The target is thioredoxin from an unclassified archaeon: MADVNDDNFKEEVTEKSEEMPVLVDFWAPWCPPCLMLAPVLEEAVEEFKNKLLLIKANTNECRITSNEYKVSAIPNVKLFKNGKVISEFLGFKTKEQIIKWLKEKL

The starting antibody Fv, numbered sequentially along its heavy (H:) and light (L:) chains, is: VH: EVQLVESGGGLVQPGGSLRLSCAASGFTADYSFDHWVRQAPGKGLEWVASIIPDFGPTSYADSVKGRFTISADTSKNTAYLQMNSLRAEDTAVYYCARDELDTLTMSFDGPGVYLEYWGQGTLVTVSS VL: DIQMTQSPSSLSASVGDRVTITCRASQSVDTPVAWYQQKPGKAPKLLIYSYSKLYSGVPSRFSGSRSGTDFTLTISSLQPEDFATYYCQQMAGGLITFGQGTKVEIK

Modelled complex:
Amino acid sequence: MADVNDDNFKEEVTEKSEEMPVLVDFWAPWCPPCLMLAPVLEEAVEEFKNKLLLIKANTNECRITSNEYKVSAIPNVKLFKNGKVISEFLGFKTKEQIIKWLKEKL
Amino acid sequence: EVQLVESGGGLVQPGGSLRLSCAASGFTADYSFDHWVRQAPGKGLEWVASIIPDFGPTSYADSVKGRFTISADTSKNTAYLQMNSLRAEDTAVYYCARDELDTLTMSFDGPGVYLEYWGQGTLVTVSS
Amino acid sequence: DIQMTQSPSSLSASVGDRVTITCRASQSVDTPVAWYQQKPGKAPKLLIYSYSKLYSGVPSRFSGSRSGTDFTLTISSLQPEDFATYYCQQMAGGLITFGQGTKVEIK
């Protein structure tokens, strides 16, 4: 699982989302709900093998990007498709909620 | 009116086991981030382990990893520290501490993890 | 692994003195820092969170600040009840790290 920063976000997220949807987890290491979500999100994404790429954006390393995409609270999970955010959620979600959400948006 | 009360400390031989309990009362937040912090006689604070109850993410200091297990029973509002293979250097006062989580989000410039509430401590002595 | 190094490890001061304690993180991680006060035989008490925010009920003579990886606790006019040991604390990657402590003693 690759982490991105302000220098490579365009290449690793925006540009890759032209080929395959990219799910971005905006998080921070000091954020307990973010730590709760990470393994649940990984499990949910496994149901979408080869159809979805999961990328982590540590807000401490992605300050410019986080500001650009108006991340004001975390965890904030954004779904990118064709260079644009097409859906997102804020806060912890269960595996079942995440899978349902992804099925509706993909 | 919030309170954390540790129990289960005592004298134990090297290689032995103890189970510490941290009973919580008066807390109103839906979620918590619970911690154990120890202090050897005359020494500073050392973080030991943390848990988010019901969800299960745990973390451990390297000095106790593999020997100690943190757990929680939310129906009893109690966190536990199972300490196995105890060593003389584990001798310390063990505090439980709690950070309340009212929501499952934190602001971008959030306050971080800070140990807002502390119990009184329970002494564990590991000695022949 | 983040280490927090406090300086000084101890200091002697008189009532009314301005006291400054510094905590340095071993890595440049933009992660909030908290400060605690501990008196002998007692549990620590939270003083400062998020670098500089006073916890409820903490006197205004306590202040916190940050410059890069250096974090400072200042007591503007030391009072008799302020003789204690002080700790900084940070969390990153699920690991909590305390500084080794600074003991503030009466001169």

All structures and binding outcomes here come from computation, and none has been measured.

## Step 1: Two CDR-H3 contacts

Q: H:Leu104 lies against the target's Phe92 (target residues carry no prefix), and their backbones share a hydrogen bond. H:Phe108 touches Thr59, Ser66 and Ser72, with a backbone bond to Ser72. What do H:Leu104Ile and H:Phe108Tyr do together?

A: Predicted affinity is lower, so the starting design remains the running best. The variant cannot be placed reliably on the target. Branching near the backbone or the added hydroxyl might disturb the fit, but neither can be singled out.

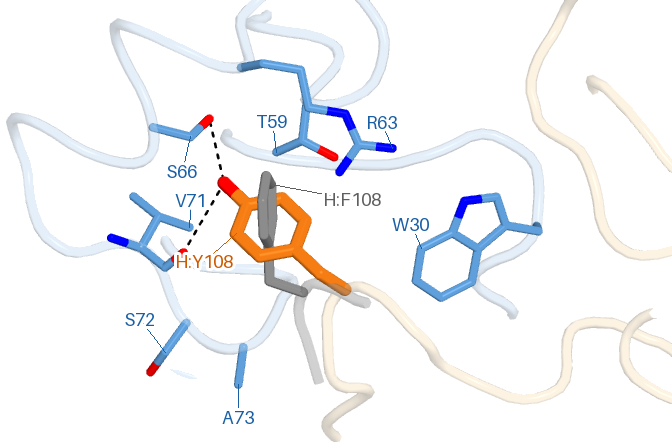
H:Phe108Tyr near Trp30, Thr59 and Ser72, with the old side chain gray, the new one orange and target residues blue. Throughout, dashed lines are the polar contacts of just the one model drawn; the text counts only contacts that most of the models share.

## Step 2: A proline and an aspartate

Q: H:Pro57 in CDR-H2 rests on Met36, while H:Asp109 in CDR-H3 grazes Arg63. How do H:Pro57Val and H:Asp109Gln fare?

A: The pair is expected to hurt and is dropped. No dependable binding geometry emerges, so contacts cannot explain why. Losing a negative charge near Arg63 is one possibility, and a changed loop shape is another.

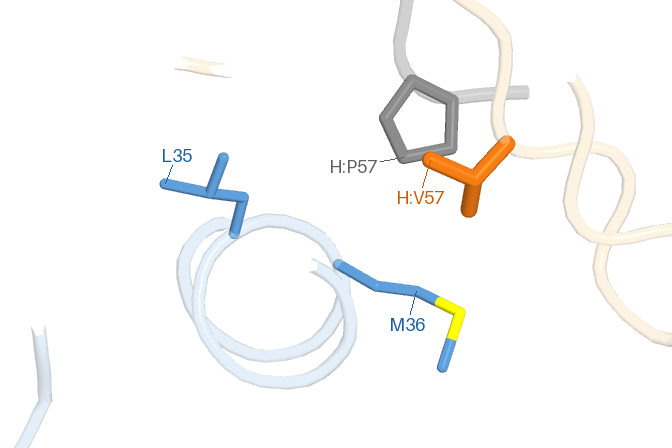
H:Pro57Val beside Leu35 and Met36.

## Step 3: A charge in CDR-H1

Q: H:Phe33 sits against Pro32, and H:Thr103 has no consistent partner on the target. What follows from H:Phe33Glu with H:Thr103Met?

A: The combination is predicted to be damaging, and the running best stands. The variant's placement is uncertain. A carboxylate probably suits the nonpolar ring of Pro32 poorly, though the methionine may also contribute.

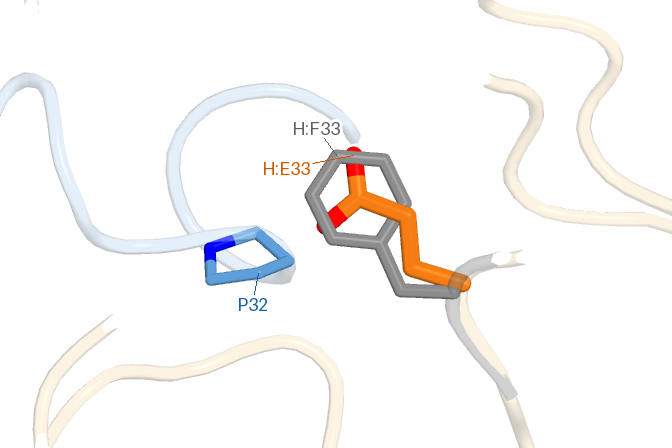
H:Phe33Glu near Pro32, with the variant overlaid on the earlier design's pose.

## Step 4: A longer acid

Q: L:Asp30 in CDR-L1 makes a backbone hydrogen bond with Asn60 and a salt bridge with Arg63. Does the extra reach of L:Asp30Glu matter?

A: Predicted affinity is about the same, and aspartate stays. Glutamate touches Trp30 and hydrogen-bonds to Asn60 but lacks the salt bridge. Elsewhere, L:Pro32 leaves Trp30, and H:Leu104 trades its Phe92 backbone bond for contact with Pro33. The gains and losses may cancel.

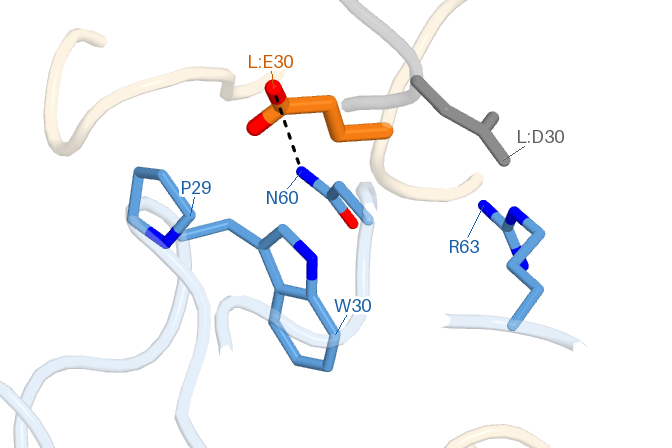
L:Asp30Glu among Pro29, Trp30, Asn60 and Arg63.

## Step 5: Both CDR3 loops

Q: H:Tyr114 has no lasting contact with the target, and L:Gly93 just brushes Pro29. What happens with H:Tyr114Arg and L:Gly93Asn?

A: The modelled interface improves, and both substitutions enter the running best. L:Asn93 forms a backbone-to-backbone hydrogen bond with Pro29, and L:Met91 now meets Trp30. H:Arg114 still has no regular partner. The new bond is a plausible cause, but an indirect effect of the arginine cannot be excluded.

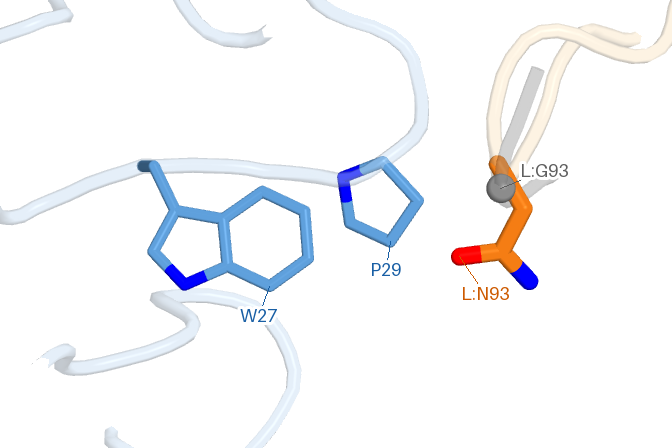
L:Gly93Asn beside Trp27 and Pro29.

## Step 6: Aromatic to aliphatic

Q: In the running best, H:Phe108 nestles among Trp30, Thr59, Val71, Ser72 and Ile74, bonding to the Ser72 backbone. What does H:Phe108Leu change?

A: It is predicted to be tolerated, with no clear gain, so phenylalanine stays. Leucine keeps the same partners and the Ser72 bond, although H:Leu104 loses its bond to Phe92. Hydrophobic bulk may matter more here than aromaticity.

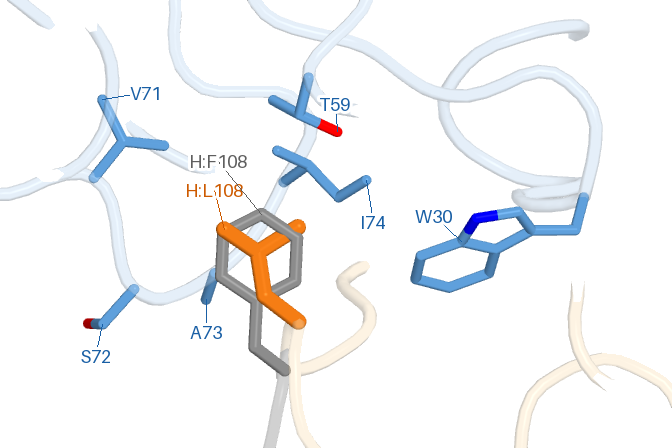
H:Phe108Leu among Trp30, Thr59, Val71, Ser72 and Ile74.

## Step 7: A proline in CDR-H3

Q: H:Val113 leans on Pro32. How does the design respond to H:Val113Pro?

A: Predicted affinity is higher, and the proline is carried forward. It lies against Trp30 instead of Pro32, while L:Met91 loses Trp30 and H:Leu104 loses its Phe92 backbone bond. Proline often stacks well on tryptophan and also restricts backbone motion. Either effect could outweigh those losses.

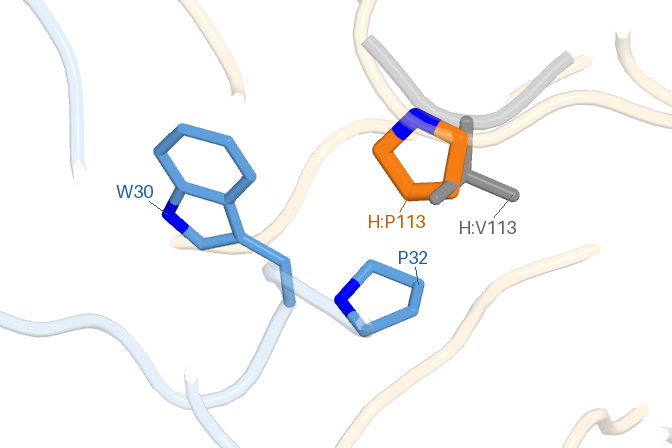
H:Val113Pro with Trp30 and Pro32.

## Step 8: Leucine in a new setting

Q: With H:Pro113 in place, H:Phe108 still contacts Trp30, Thr59, Val71, Ser72 and Ile74. What does H:Phe108Leu do now?

A: Again predicted affinity hardly moves, and the running best keeps phenylalanine. Leucine preserves those contacts and the Ser72 backbone bond, while H:Pro57 slips off Met36. The repeat supports the idea that this patch accepts either hydrophobic side chain.

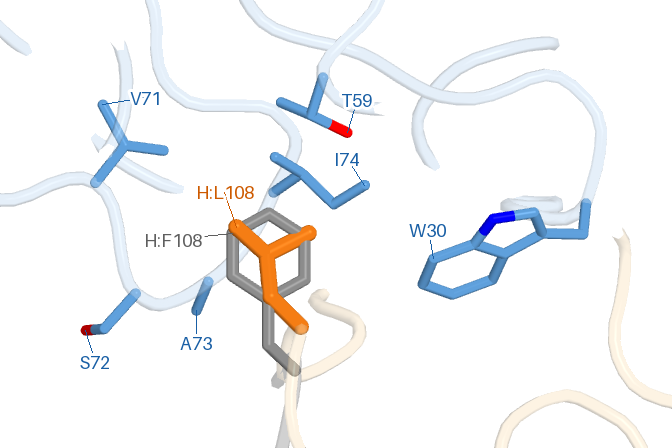
H:Phe108Leu surrounded by Trp30, Thr59, Val71, Ser72 and Ile74.

## Step 9: A ring in CDR-L3

Q: L:Met91 now rests against Pro32. What comes of L:Met91Tyr?

A: Tyrosine is predicted to be tolerated but offers no advantage, and it is not kept. It reaches Trp30 and Leu35 as well as Pro32, while H:Leu104 loses contact with Pro33. That loss may offset the wider reach, a reminder that touching more residues need not improve a design.

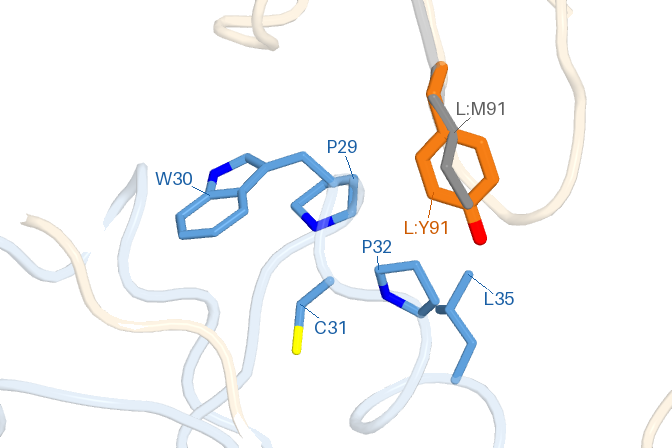
L:Met91Tyr near Trp30, Pro32 and Leu35.

## Step 10: Redistributing bulk in CDR-H2

Q: H:Ile52 touches Pro32 and Met36, and H:Pro57 also meets Met36. What is the effect of H:Ile52Tyr with H:Pro57Ala?

A: The modelled interface is about as good as before, so neither is adopted. Tyrosine keeps the partners of isoleucine, while alanine only skims Met36. L:Asp30 settles against Asn60, and L:Met91 leaves Pro32. This region may be permissive, or the two substitutions may offset each other.

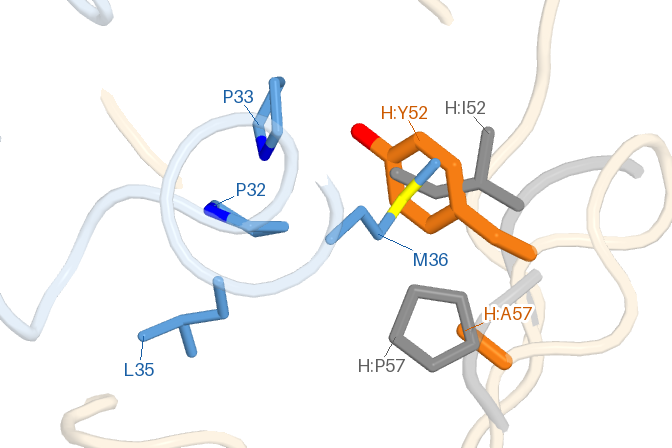
H:Ile52Tyr and H:Pro57Ala beside Pro32, Pro33, Leu35 and Met36.

## Step 11: A smaller side chain in CDR-H1

Q: H:Phe33 still presses on Pro32. How does H:Phe33Leu compare?

A: This substitution is predicted to be advantageous and joins the running best. Leucine holds on to Pro32, although H:Pro57 loses Met36 and H:Leu104 loses Pro33. The contacts alone do not explain the gain. A smaller nonpolar group may fit more comfortably, which is compatible with the setback for the glutamate-containing pair in step 3.

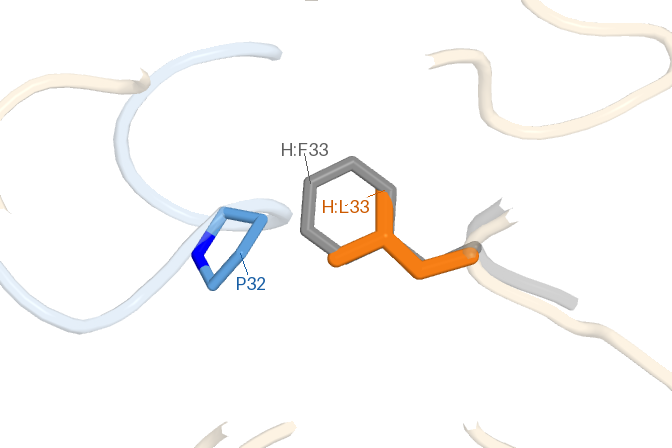
H:Phe33Leu against Pro32.

## Step 12: One ring out, another in

Q: H:Phe55 contacts Met36 and Phe92, and H:Thr105 touches Leu90. Where do H:Phe55Leu and H:Thr105Tyr lead?

A: Together they are expected to help, and both are kept. H:Leu55 retains only Met36, while H:Tyr105 spreads across Ala73, Leu90 and Gly91. H:Pro57 regains Met36, and the H:Leu104 backbone bond to Phe92 returns. The broad ring may suit the surface left open by alanine and glycine, and leucine may ease crowding near Phe92. Their contributions cannot be separated.

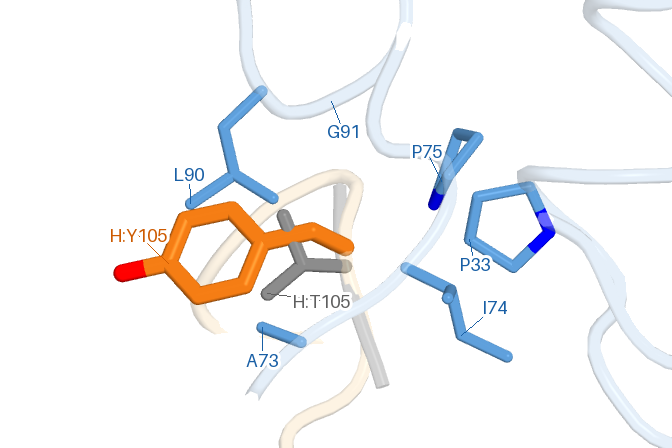
H:Thr105Tyr near Ala73, Leu90 and Gly91.

## Step 13: Bulk and charge

Q: H:Gly56 makes no sustained contact with the target, and L:Met91 lies against Pro32. What results from H:Gly56Leu plus L:Met91Asp?

A: The modelled interface deteriorates sharply, and the pair is discarded. H:Leu56 finds no steady partner, while L:Asp91 gives up Pro32 and merely grazes Trp30. Placing a charge beside this nonpolar surface is probably costly, given that tyrosine is tolerated there. Replacing glycine could also strain the CDR-H2 loop.

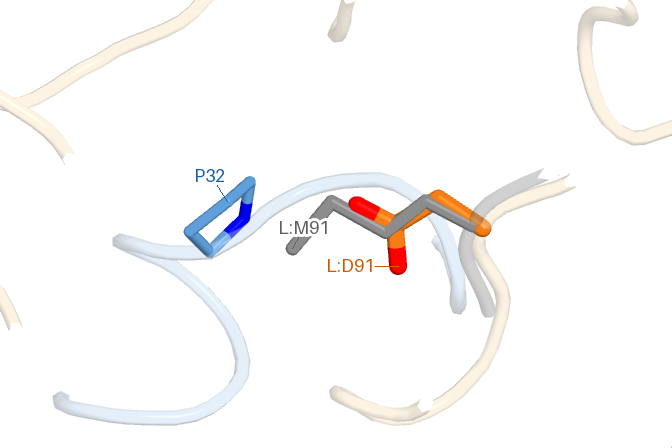
L:Met91Asp near Pro32.

## Step 14: One extra methyl

Q: H:Ser107 lightly touches Ser72 and Ala73. What difference does H:Ser107Thr make?

A: Predicted affinity is lower, so serine stays. Threonine makes only glancing contact with Trp30, Ser72 and Ala73, and H:Tyr105 loses Gly91. The branched side chain may nudge a closely fitted stretch of CDR-H3 out of position.

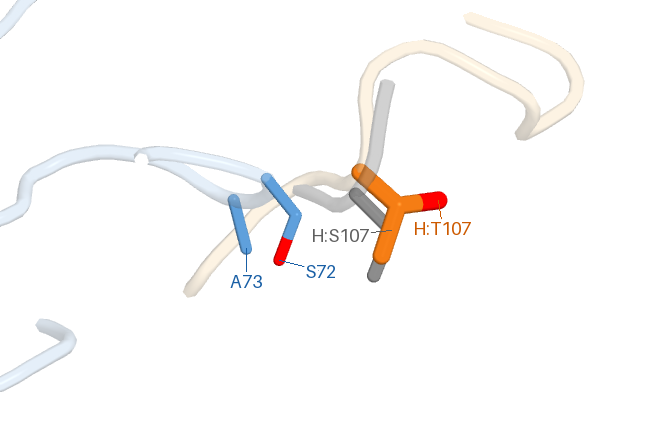
H:Ser107Thr beside Ser72 and Ala73.

## What this target wants

The best design overall comes from step 12, with predicted affinity far higher than at the start. It carries H:Phe33Leu, H:Phe55Leu, H:Thr105Tyr, H:Val113Pro, H:Tyr114Arg and L:Gly93Asn, and its interface is modelled with confidence.

Its sequence is: VH: EVQLVESGGGLVQPGGSLRLSCAASGFTADYSLDHWVRQAPGKGLEWVASIIPDLGPTSYADSVKGRFTISADTSKNTAYLQMNSLRAEDTAVYYCARDELDTLYMSFDGPGPRLEYWGQGTLVTVSS VL: DIQMTQSPSSLSASVGDRVTITCRASQSVDTPVAWYQQKPGKAPKLLIYSYSKLYSGVPSRFSGSRSGTDFTLTISSLQPEDFATYYCQQMANGLITFGQGTKVEIK

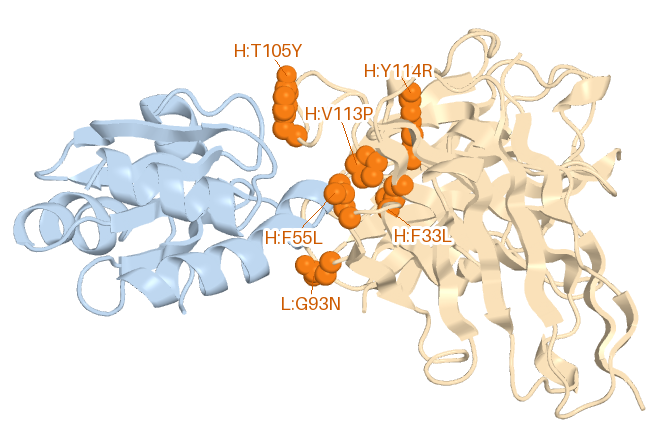
The final complex, with the target pale blue, the binder pale orange and side chains that differ from the start as orange spheres.

The predictions favor a largely hydrophobic interface aligned by backbone hydrogen bonds. CDR-H3 carries much of it: H:Leu104 bonds to Phe92, H:Met106 to Ile74 and H:Phe108 to Ser72. H:Met106, which is never varied, also covers Trp30, Cys31 and Pro33. Phenylalanine and leucine both serve at H:108, and proline is preferred to valine at H:113, beside Trp30.

Around Pro32, the models favor leucine at H:33 and accept methionine or tyrosine at L:91, while nonpolar CDR-H2 side chains cover Met36. Either acid suits L:30, near Asn60. H:Tyr105 and L:Asn93 extend the contacts, though each is favored only as part of a pair.

The predictions argue against threonine at H:107. With less certainty, since these changes come in pairs, they also discourage acids facing Pro32 at H:33 or L:91, bulk at H:56, H:Leu104Ile with H:Phe108Tyr, and H:Pro57Val with H:Asp109Gln.